Q: Which surface of the target, a DUF2849 domain-containing protein from Acetobacteraceae, does this nanobody cover? Both chains are numbered sequentially, with no antibody numbering scheme.

Target: MKRPVRLSSGEKLVLTANRLLDGRIVWWGTGGSWEPRLAKALLLDPDGAEQVLEEAQKTSQRDGVVGIYEVAVRDTTPAEPVTVREKIRAHGPTVHPQFAVETEQ

Starting binder: QVQLQESGGGLVQPGGSLRLSCAASGFTSSNSVMSWVRQAPGEGREWVSSIEISSGQTYYADSVKGRFTIARDNVKNTLYLLMDSLKSDDTAVYYCAKLVLRFPYDGDKYWGQGTQVTVSS

This is the structural model for those sequences.
Amino acid sequence: MKRPVRLSSGEKLVLTANRLLDGRIVWWGTGGSWEPRLAKALLLDPDGAEQVLEEAQKTSQRDGVVGIYEVAVRDTTPAEPVTVREKIRAHGPTVHPQFAVETEQ
Amino acid sequence: QVQLQESGGGLVQPGGSLRLSCAASGFTSSNSVMSWVRQAPGEGREWVSSIEISSGQTYYADSVKGRFTIARDNVKNTLYLLMDSLKSDDTAVYYCAKLVLRFPYDGDKYWGQGTQVTVSS
């Protein structure tokens, strides 16, 4: 698992994984459970993210998730991943990268 | 084509042991997770245990931790589940499954046909 090398001002971190039962992409939520939507993800400051990552990893066996890692997001409403590939992960599959960018509006 | 064939199920008394096998064939990816998933009568599917193909890291549901052991034989491309201290609650059809992780998308899940495990006196 690798944290983004550097966060810009105004960026936060969220945790993501794949659910073992069905392979679905999930996000670590504010209630300490894995949620299917990024909108419910707990936004983390870099200073505290390692502790939360450790907590999520401790419960991964119980929660049935694999491949937990940190994703940089813009601290906006709604929060938005900073890279194109992570935007695809958050918003679902598309055959049209320009469509994924346009849906950020 | 990924194909998974389970075997080793059967009738066993409480406290007994079984070893399930899953013969895997077809093209595989190092970015894969092999799993055992069970389904009791009238219930949804319950994830049991997994192993990452590349790292060998293992995962267990709380309900089976300490009693079940997942392992694989890379030469034979065979997944095992050693089940000890079996209880009536373990009665279910056990499926072998393969999850192929495809960042940034959902993973692709492939299923075997299942093998019945019945724990009864």

A: It covers the target loop from L20 to D22 and its flanking strands, a patch around Q61 and V66, and a helix bearing R85, E86, I88 and R89. The binder's CDR3 reaches the helix and the target's N18 to I25 stretch, while CDR1, CDR2 and the framework meet target L20, Q61 and V66. All structures and binding effects here are computed predictions, and none is a laboratory measurement. Each step ranks a variant against the template, meaning the best design so far.

Q: What is your best estimate for F103Y, in CDR3: does it strengthen, weaken or preserve binding?

A: It strengthens binding, by this estimate. Binder F103 lies against target R85, E86 and R89, with a backbone hydrogen bond to R85. Tyrosine gives up the R89 contact but keeps the rest and adds a hydrogen bond to E86, so its hydroxyl probably suits that acidic neighbour. Elsewhere, binder V37 picks up target L21, and binder V33 leaves target V66. F103Y joins the template.

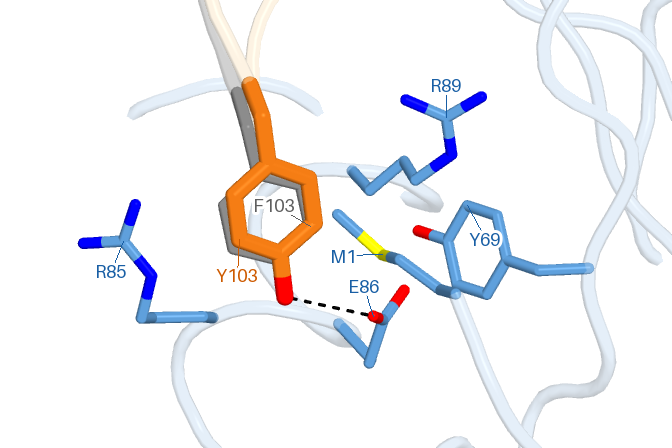
F103Y beside target Y69, R85, E86 and R89, with the old side chain gray, the new one orange and target residues blue. Here and below, any dashes link polar atoms that lie close in one sampled model; the discussion ignores those that don't recur across predictions.

Q: Say what Y103W does to the interaction with the target.

A: It is predicted to loosen it. Tryptophan rests against target Y69, R85 and R89 and hydrogen-bonds to Y69, but loses the tyrosine's bonds to target R85 and E86. The larger ring seems to settle differently, in a way that does not repay the loss. The template keeps Y103.

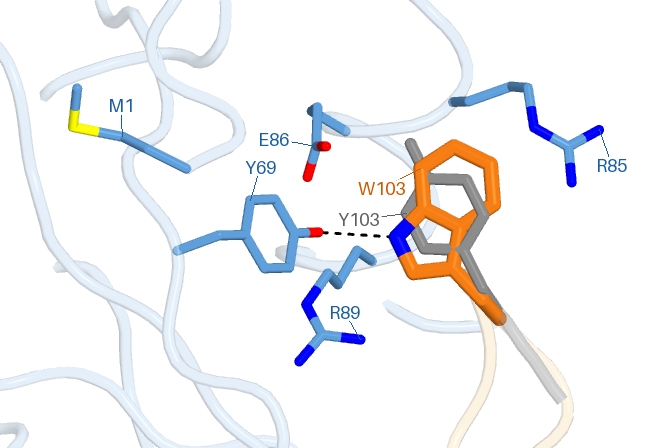
Y103W with target Y69, R85, E86 and R89.

Q: Could D106T, further along CDR3, weaken the interaction?

A: Yes, the prediction is that it does. Binder D106 hydrogen-bonds to the backbone of target I25, whereas threonine only grazes target G23, R24 and I25. Binder Y59 also loses target L20, and binder K109 loses its bond to the backbone of target L21. Aspartate's carboxylate may have a geometry for accepting the I25 bond that threonine cannot copy.

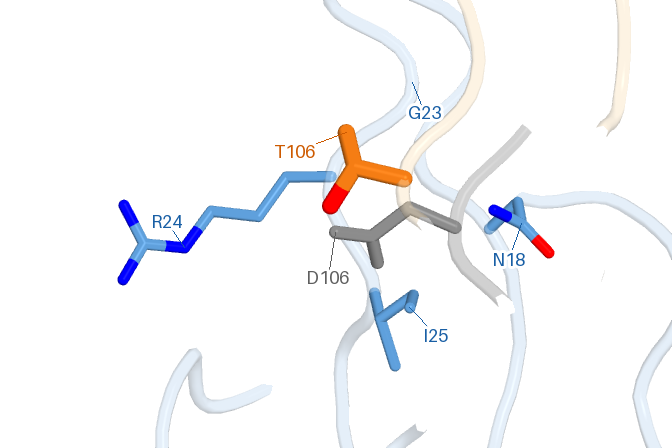
D106T with target N18, G23, R24 and I25.

Q: Does Y105H cost us anything in binding?

A: Yes, some predicted binding is lost. In CDR3, Y105 leans on target I88 and P93, and histidine reaches only P93. A smaller, more polar ring is probably a poorer cover for these nonpolar side chains.

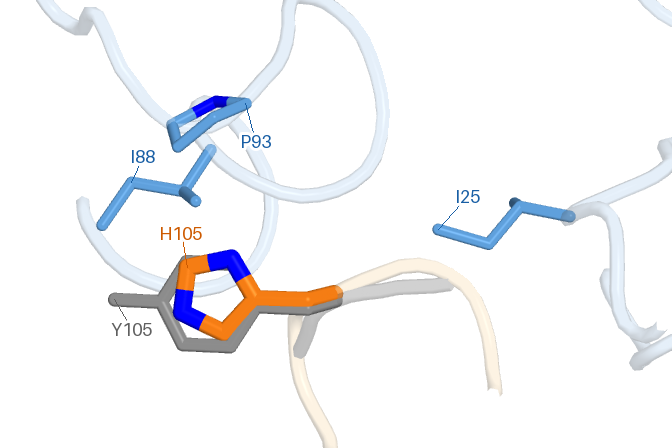
Y105H with target I25, I88 and P93.

Q: By your best estimate, does L101K strengthen, weaken or preserve binding?

A: It weakens binding, by this estimate. L101, in CDR3, fits against target N18 and V66. Lysine merely brushes V66, and binder L99 loses its contact with target L20. A flexible chain with a charged tip appears to fill this spot less well than leucine's branched, nonpolar end.

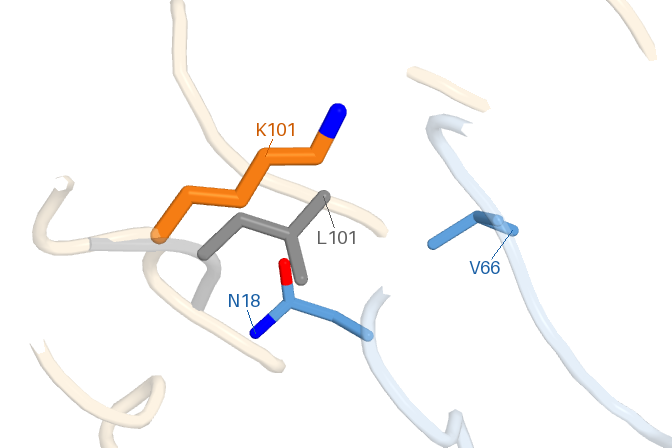
L101K with target N18 and V66.

Q: What does D106Q do to the interaction?

A: It loosens the modelled interaction. Glutamine skims target G23 and I25 without making aspartate's bond to the I25 backbone. Binder L99 and K109 also come away from target L20 and L21, respectively. Glutamine can form hydrogen bonds, but it is longer and neutral, so polarity alone seems insufficient here.

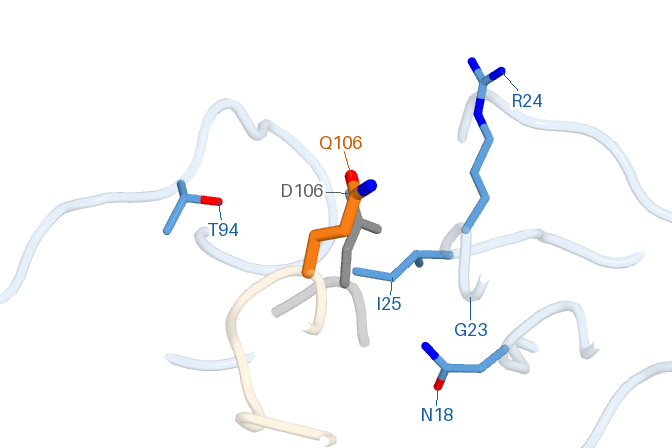
D106Q among target N18, G23, R24, I25 and T94.

Q: Could L99N, near the start of CDR3, weaken the interaction?

A: Yes, it is expected to weaken it greatly. Binder L99 sits against target L20 and G23. With asparagine, the binder cannot be placed reliably, so there are no new contacts to read. A plausible cause is that a polar amide replaces a nonpolar partner for target L20.

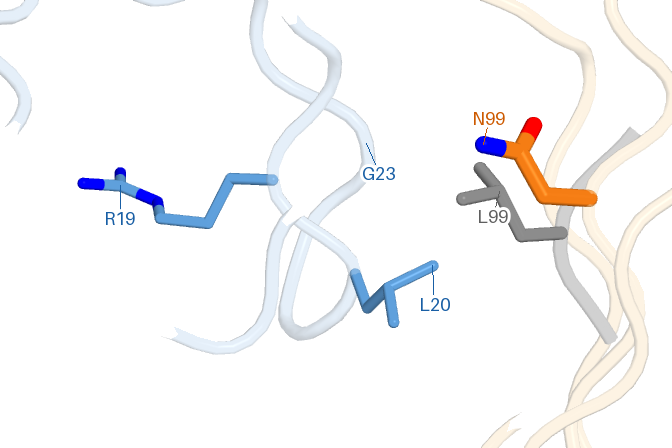
L99N with target R19, L20 and G23.

Q: Is there any cost in binding from D106W?

A: Yes, the predicted loss is large. The template's D106 bonds to the backbone of target I25, while the tryptophan variant has no dependable docking arrangement. Like threonine and glutamine, tryptophan lacks the carboxylate, and its bulk may explain why it fares worse than either.

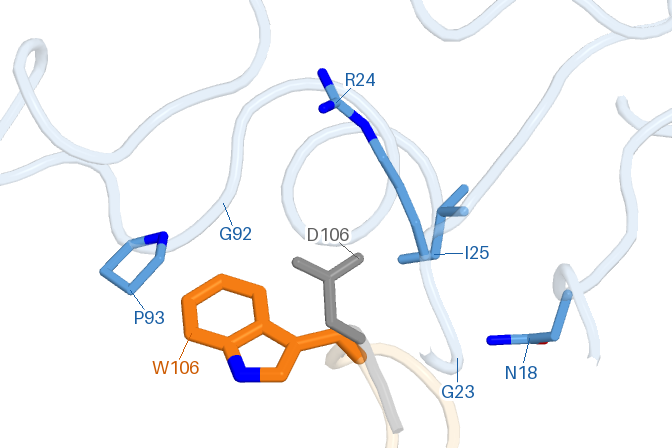
D106W with target N18, G23, R24, I25, G92 and P93.

Q: Would you estimate that L101E strengthens, weakens or preserves binding?

A: It weakens binding sharply, by this estimate. Leucine's fit against target N18 and V66 gives way to a complex too uncertain to interpret. A carboxylate is costly to strip of water, which could make it a poor neighbour for the nonpolar V66.

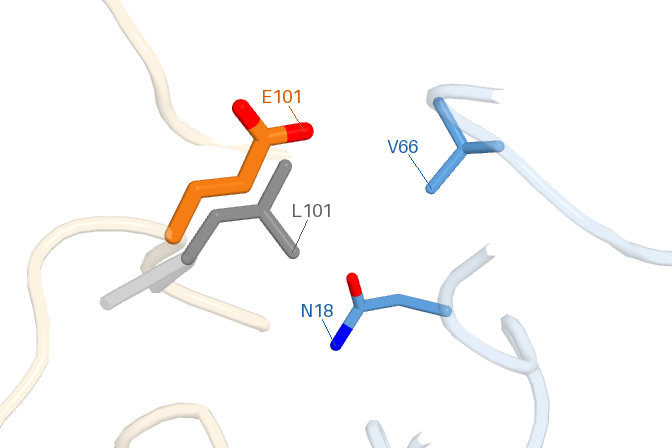
L101E laid onto the template's pose, with target N18 and V66.

Q: Tell me what Y103V does to the interaction.

A: It loosens it greatly in the prediction. Valine hardly reaches target Y69, R85 and R89, and tyrosine's hydrogen bonds to target R85 and E86 disappear. Binder V33 regains target V66, but binder W47 loses target G64, binder S50 loses target L20, and binder T58 loses its backbone bond to target Q61. Valine is probably too short to span the gap to the helix, and the wider changes suggest that the binder shifts.

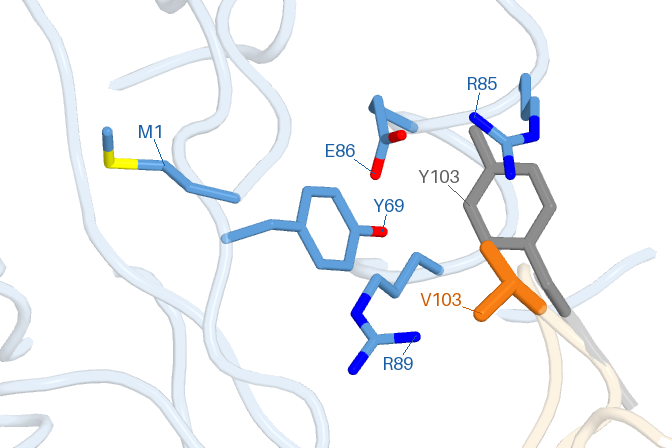
Y103V with target Y69, R85, E86 and R89.

Q: Might P104T weaken the interaction?

A: Yes, the expected weakening is severe. P104, in CDR3, nestles against target R85 and I88, and with threonine the binder's position is unresolved. Proline restricts the backbone, so it may also hold binder Y103 and Y105 toward the target helix.

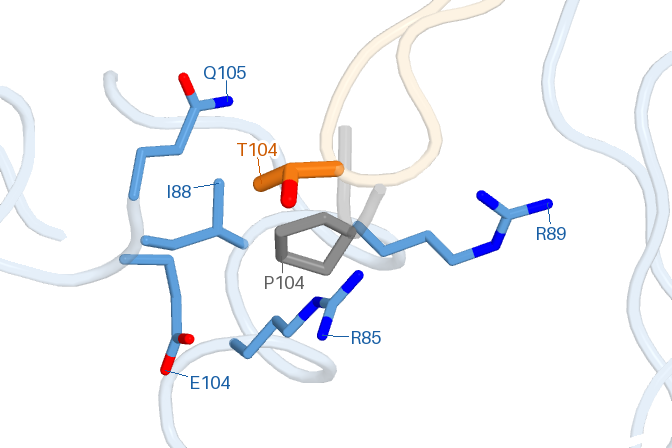
P104T with target R85, I88 and R89.

Q: Does L101T cost us any binding?

A: Yes, a great deal of predicted binding is lost. No trustworthy arrangement emerges to compare with leucine's contacts at target N18 and V66. Threonine is both shorter and more polar, and either property could contribute.

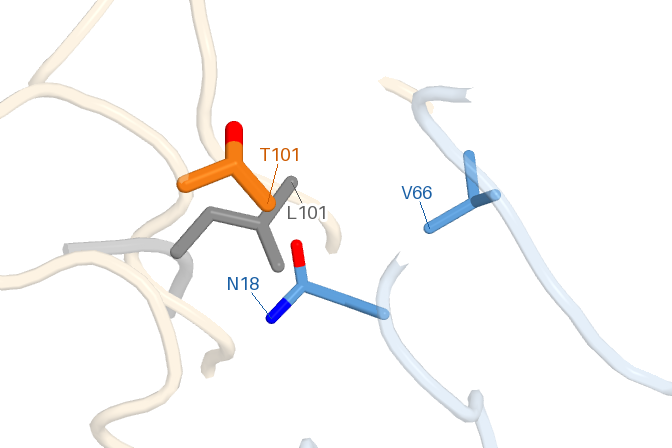
L101T beside target N18 and V66.

Q: What is your estimate for P104Y: stronger, weaker or unchanged binding?

A: Much weaker, by this estimate. Proline touches target R85 and I88, but where the tyrosine variant sits is unclear. Since a small polar residue and a large aromatic one both fare badly, proline's compact ring and backbone constraint are probably what count.

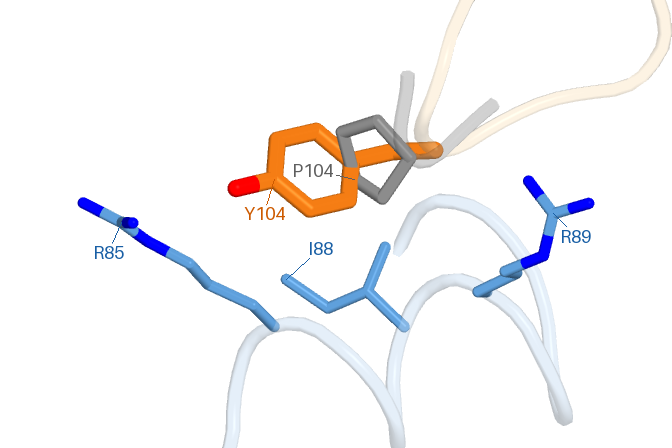
P104Y beside target R85, I88 and R89.

Q: Say what G107L does to the interaction.

A: It is computed to loosen it drastically. The backbone of G107, in CDR3, hydrogen-bonds to the backbone of target G23. The leucine variant yields no reliable complex. Such a close approach between backbones may leave little room for a side chain.

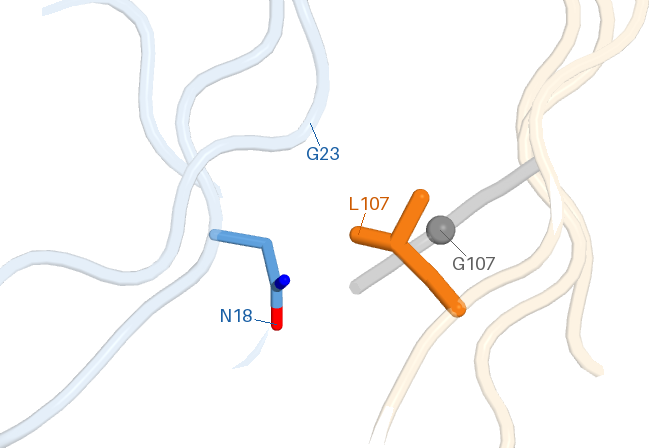
G107L with target N18 and G23.

Q: Could L101V weaken the interaction?

A: Yes, and by a wide predicted margin. Where leucine meets target N18 and V66, valine only just reaches N18. Binder W47 and Y59 lose target G64 and L20, respectively, and binder T58 loses its backbone bond to target Q61. Being nonpolar is apparently not enough. Reach seems to matter too, which might be why lysine, with its long carbon chain, suffers less than valine or threonine.

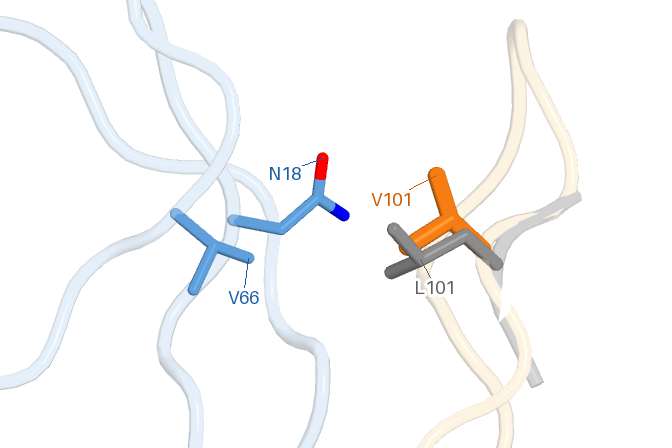
L101V next to target N18 and V66.

Q: Does G107N carry a cost in binding?

A: Yes, a heavy one is predicted. The binder's placement becomes too doubtful to tell whether glycine's bond to target G23 survives. Polar asparagine and nonpolar leucine both do poorly, suggesting a need for glycine's small size or backbone freedom. The template still carries only F103Y.

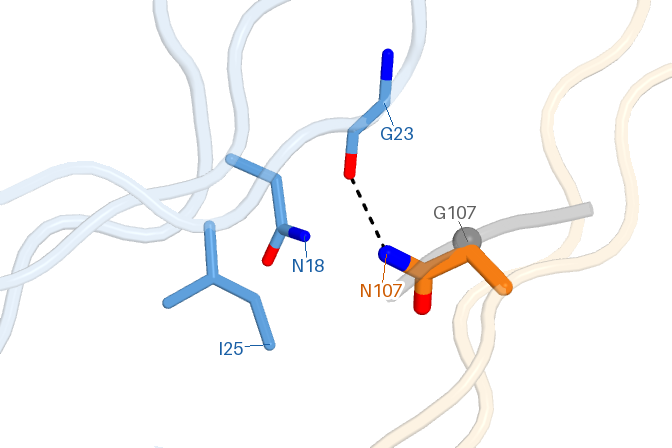
G107N with target N18, G23 and I25.

Q: Could you estimate whether T58L, in CDR2, strengthens, weakens or preserves binding?

A: It strengthens binding, by this estimate. Threonine and leucine make the same backbone hydrogen bond to target Q61, so the contacts do not explain the gain. The template becomes F103Y+T58L.

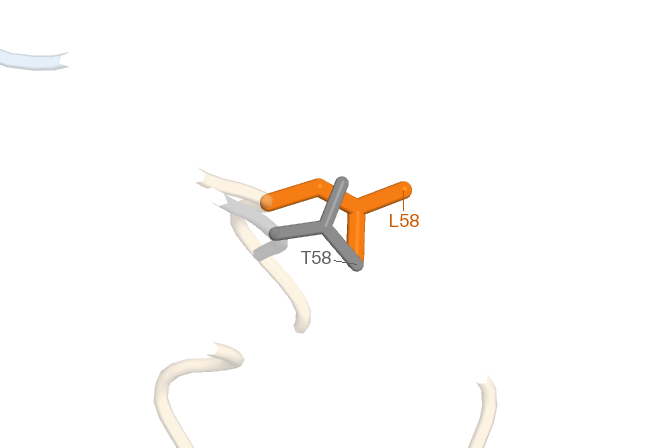
T58L, with no target residue close enough to be drawn.

Q: What does K109M, in CDR3, do to the interaction?

A: It is predicted to tighten it. Lysine hydrogen-bonds to the backbones of target L20 and L21 and lies against target L21 and D22. Methionine retains only the D22 contact, so the contacts alone do not account for the improvement. Possibly a neutral side chain is easier to bury beside this leucine-bearing loop than a charged one. K109M joins the template.

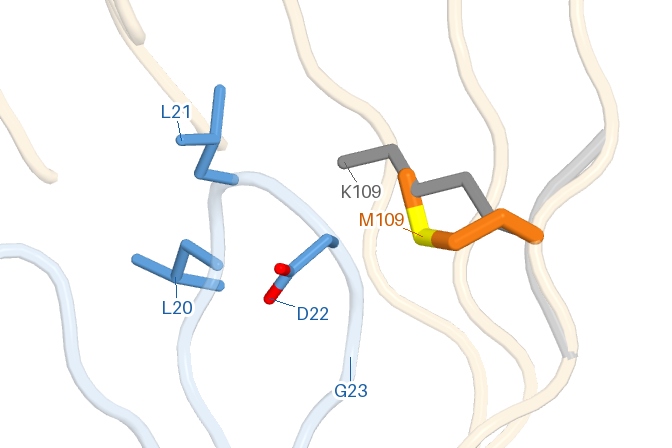
K109M with target L20, L21, D22 and G23.

Q: Which design ranks best overall?

A: It is T58L+F103Y+K109M, whose predicted binding is far better than the starting binder's and whose interface is modelled with confidence.

Its sequence: QVQLQESGGGLVQPGGSLRLSCAASGFTSSNSVMSWVRQAPGEGREWVSSIEISSGQLYYADSVKGRFTIARDNVKNTLYLLMDSLKSDDTAVYYCAKLVLRYPYDGDMYWGQGTQVTVSS

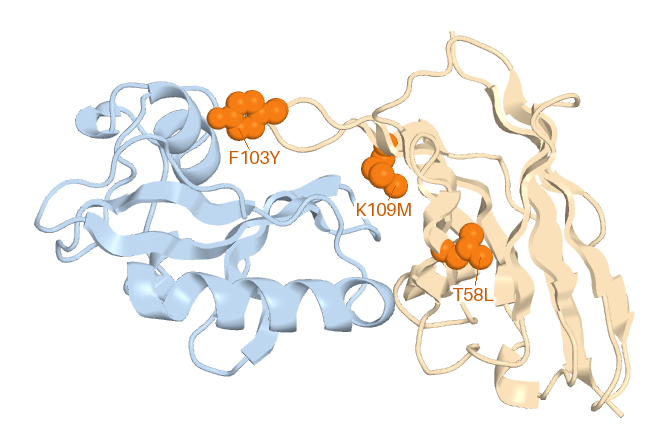
The whole final complex, with the target pale blue, the binder pale orange and the side chains of T58L+F103Y+K109M as orange spheres.

Q: What does this target want from a binder?

A: The predictions favor a CDR3 that fits both the target helix and the target's N18 to I25 stretch. Facing the helix, they favor tyrosine at binder position 103, with a ring against target R85 and a hydrogen bond to target E86. Proline at binder 104 and tyrosine at 105 then cover target I88.

Along the other stretch, they favor leucine at binder 99 for target L20 and G23, and leucine at binder 101 for target N18 and V66. Aspartate at binder 106 and glycine at 107 supply hydrogen bonds to the target backbone. Leucine at binder 58 and methionine at 109 are also preferred, for less certain reasons. Binder V33, V37, W47, S50 and Y59 gather around target L20 and L21, though no step tests them.

The predictions argue against shortening or adding polarity to binder L99 and L101, replacing Y103 with something much smaller or bulkier, or trading Y105 for histidine. They also disfavor giving up the proline at binder 104 or the carboxylate at 106, and adding a side chain at 107.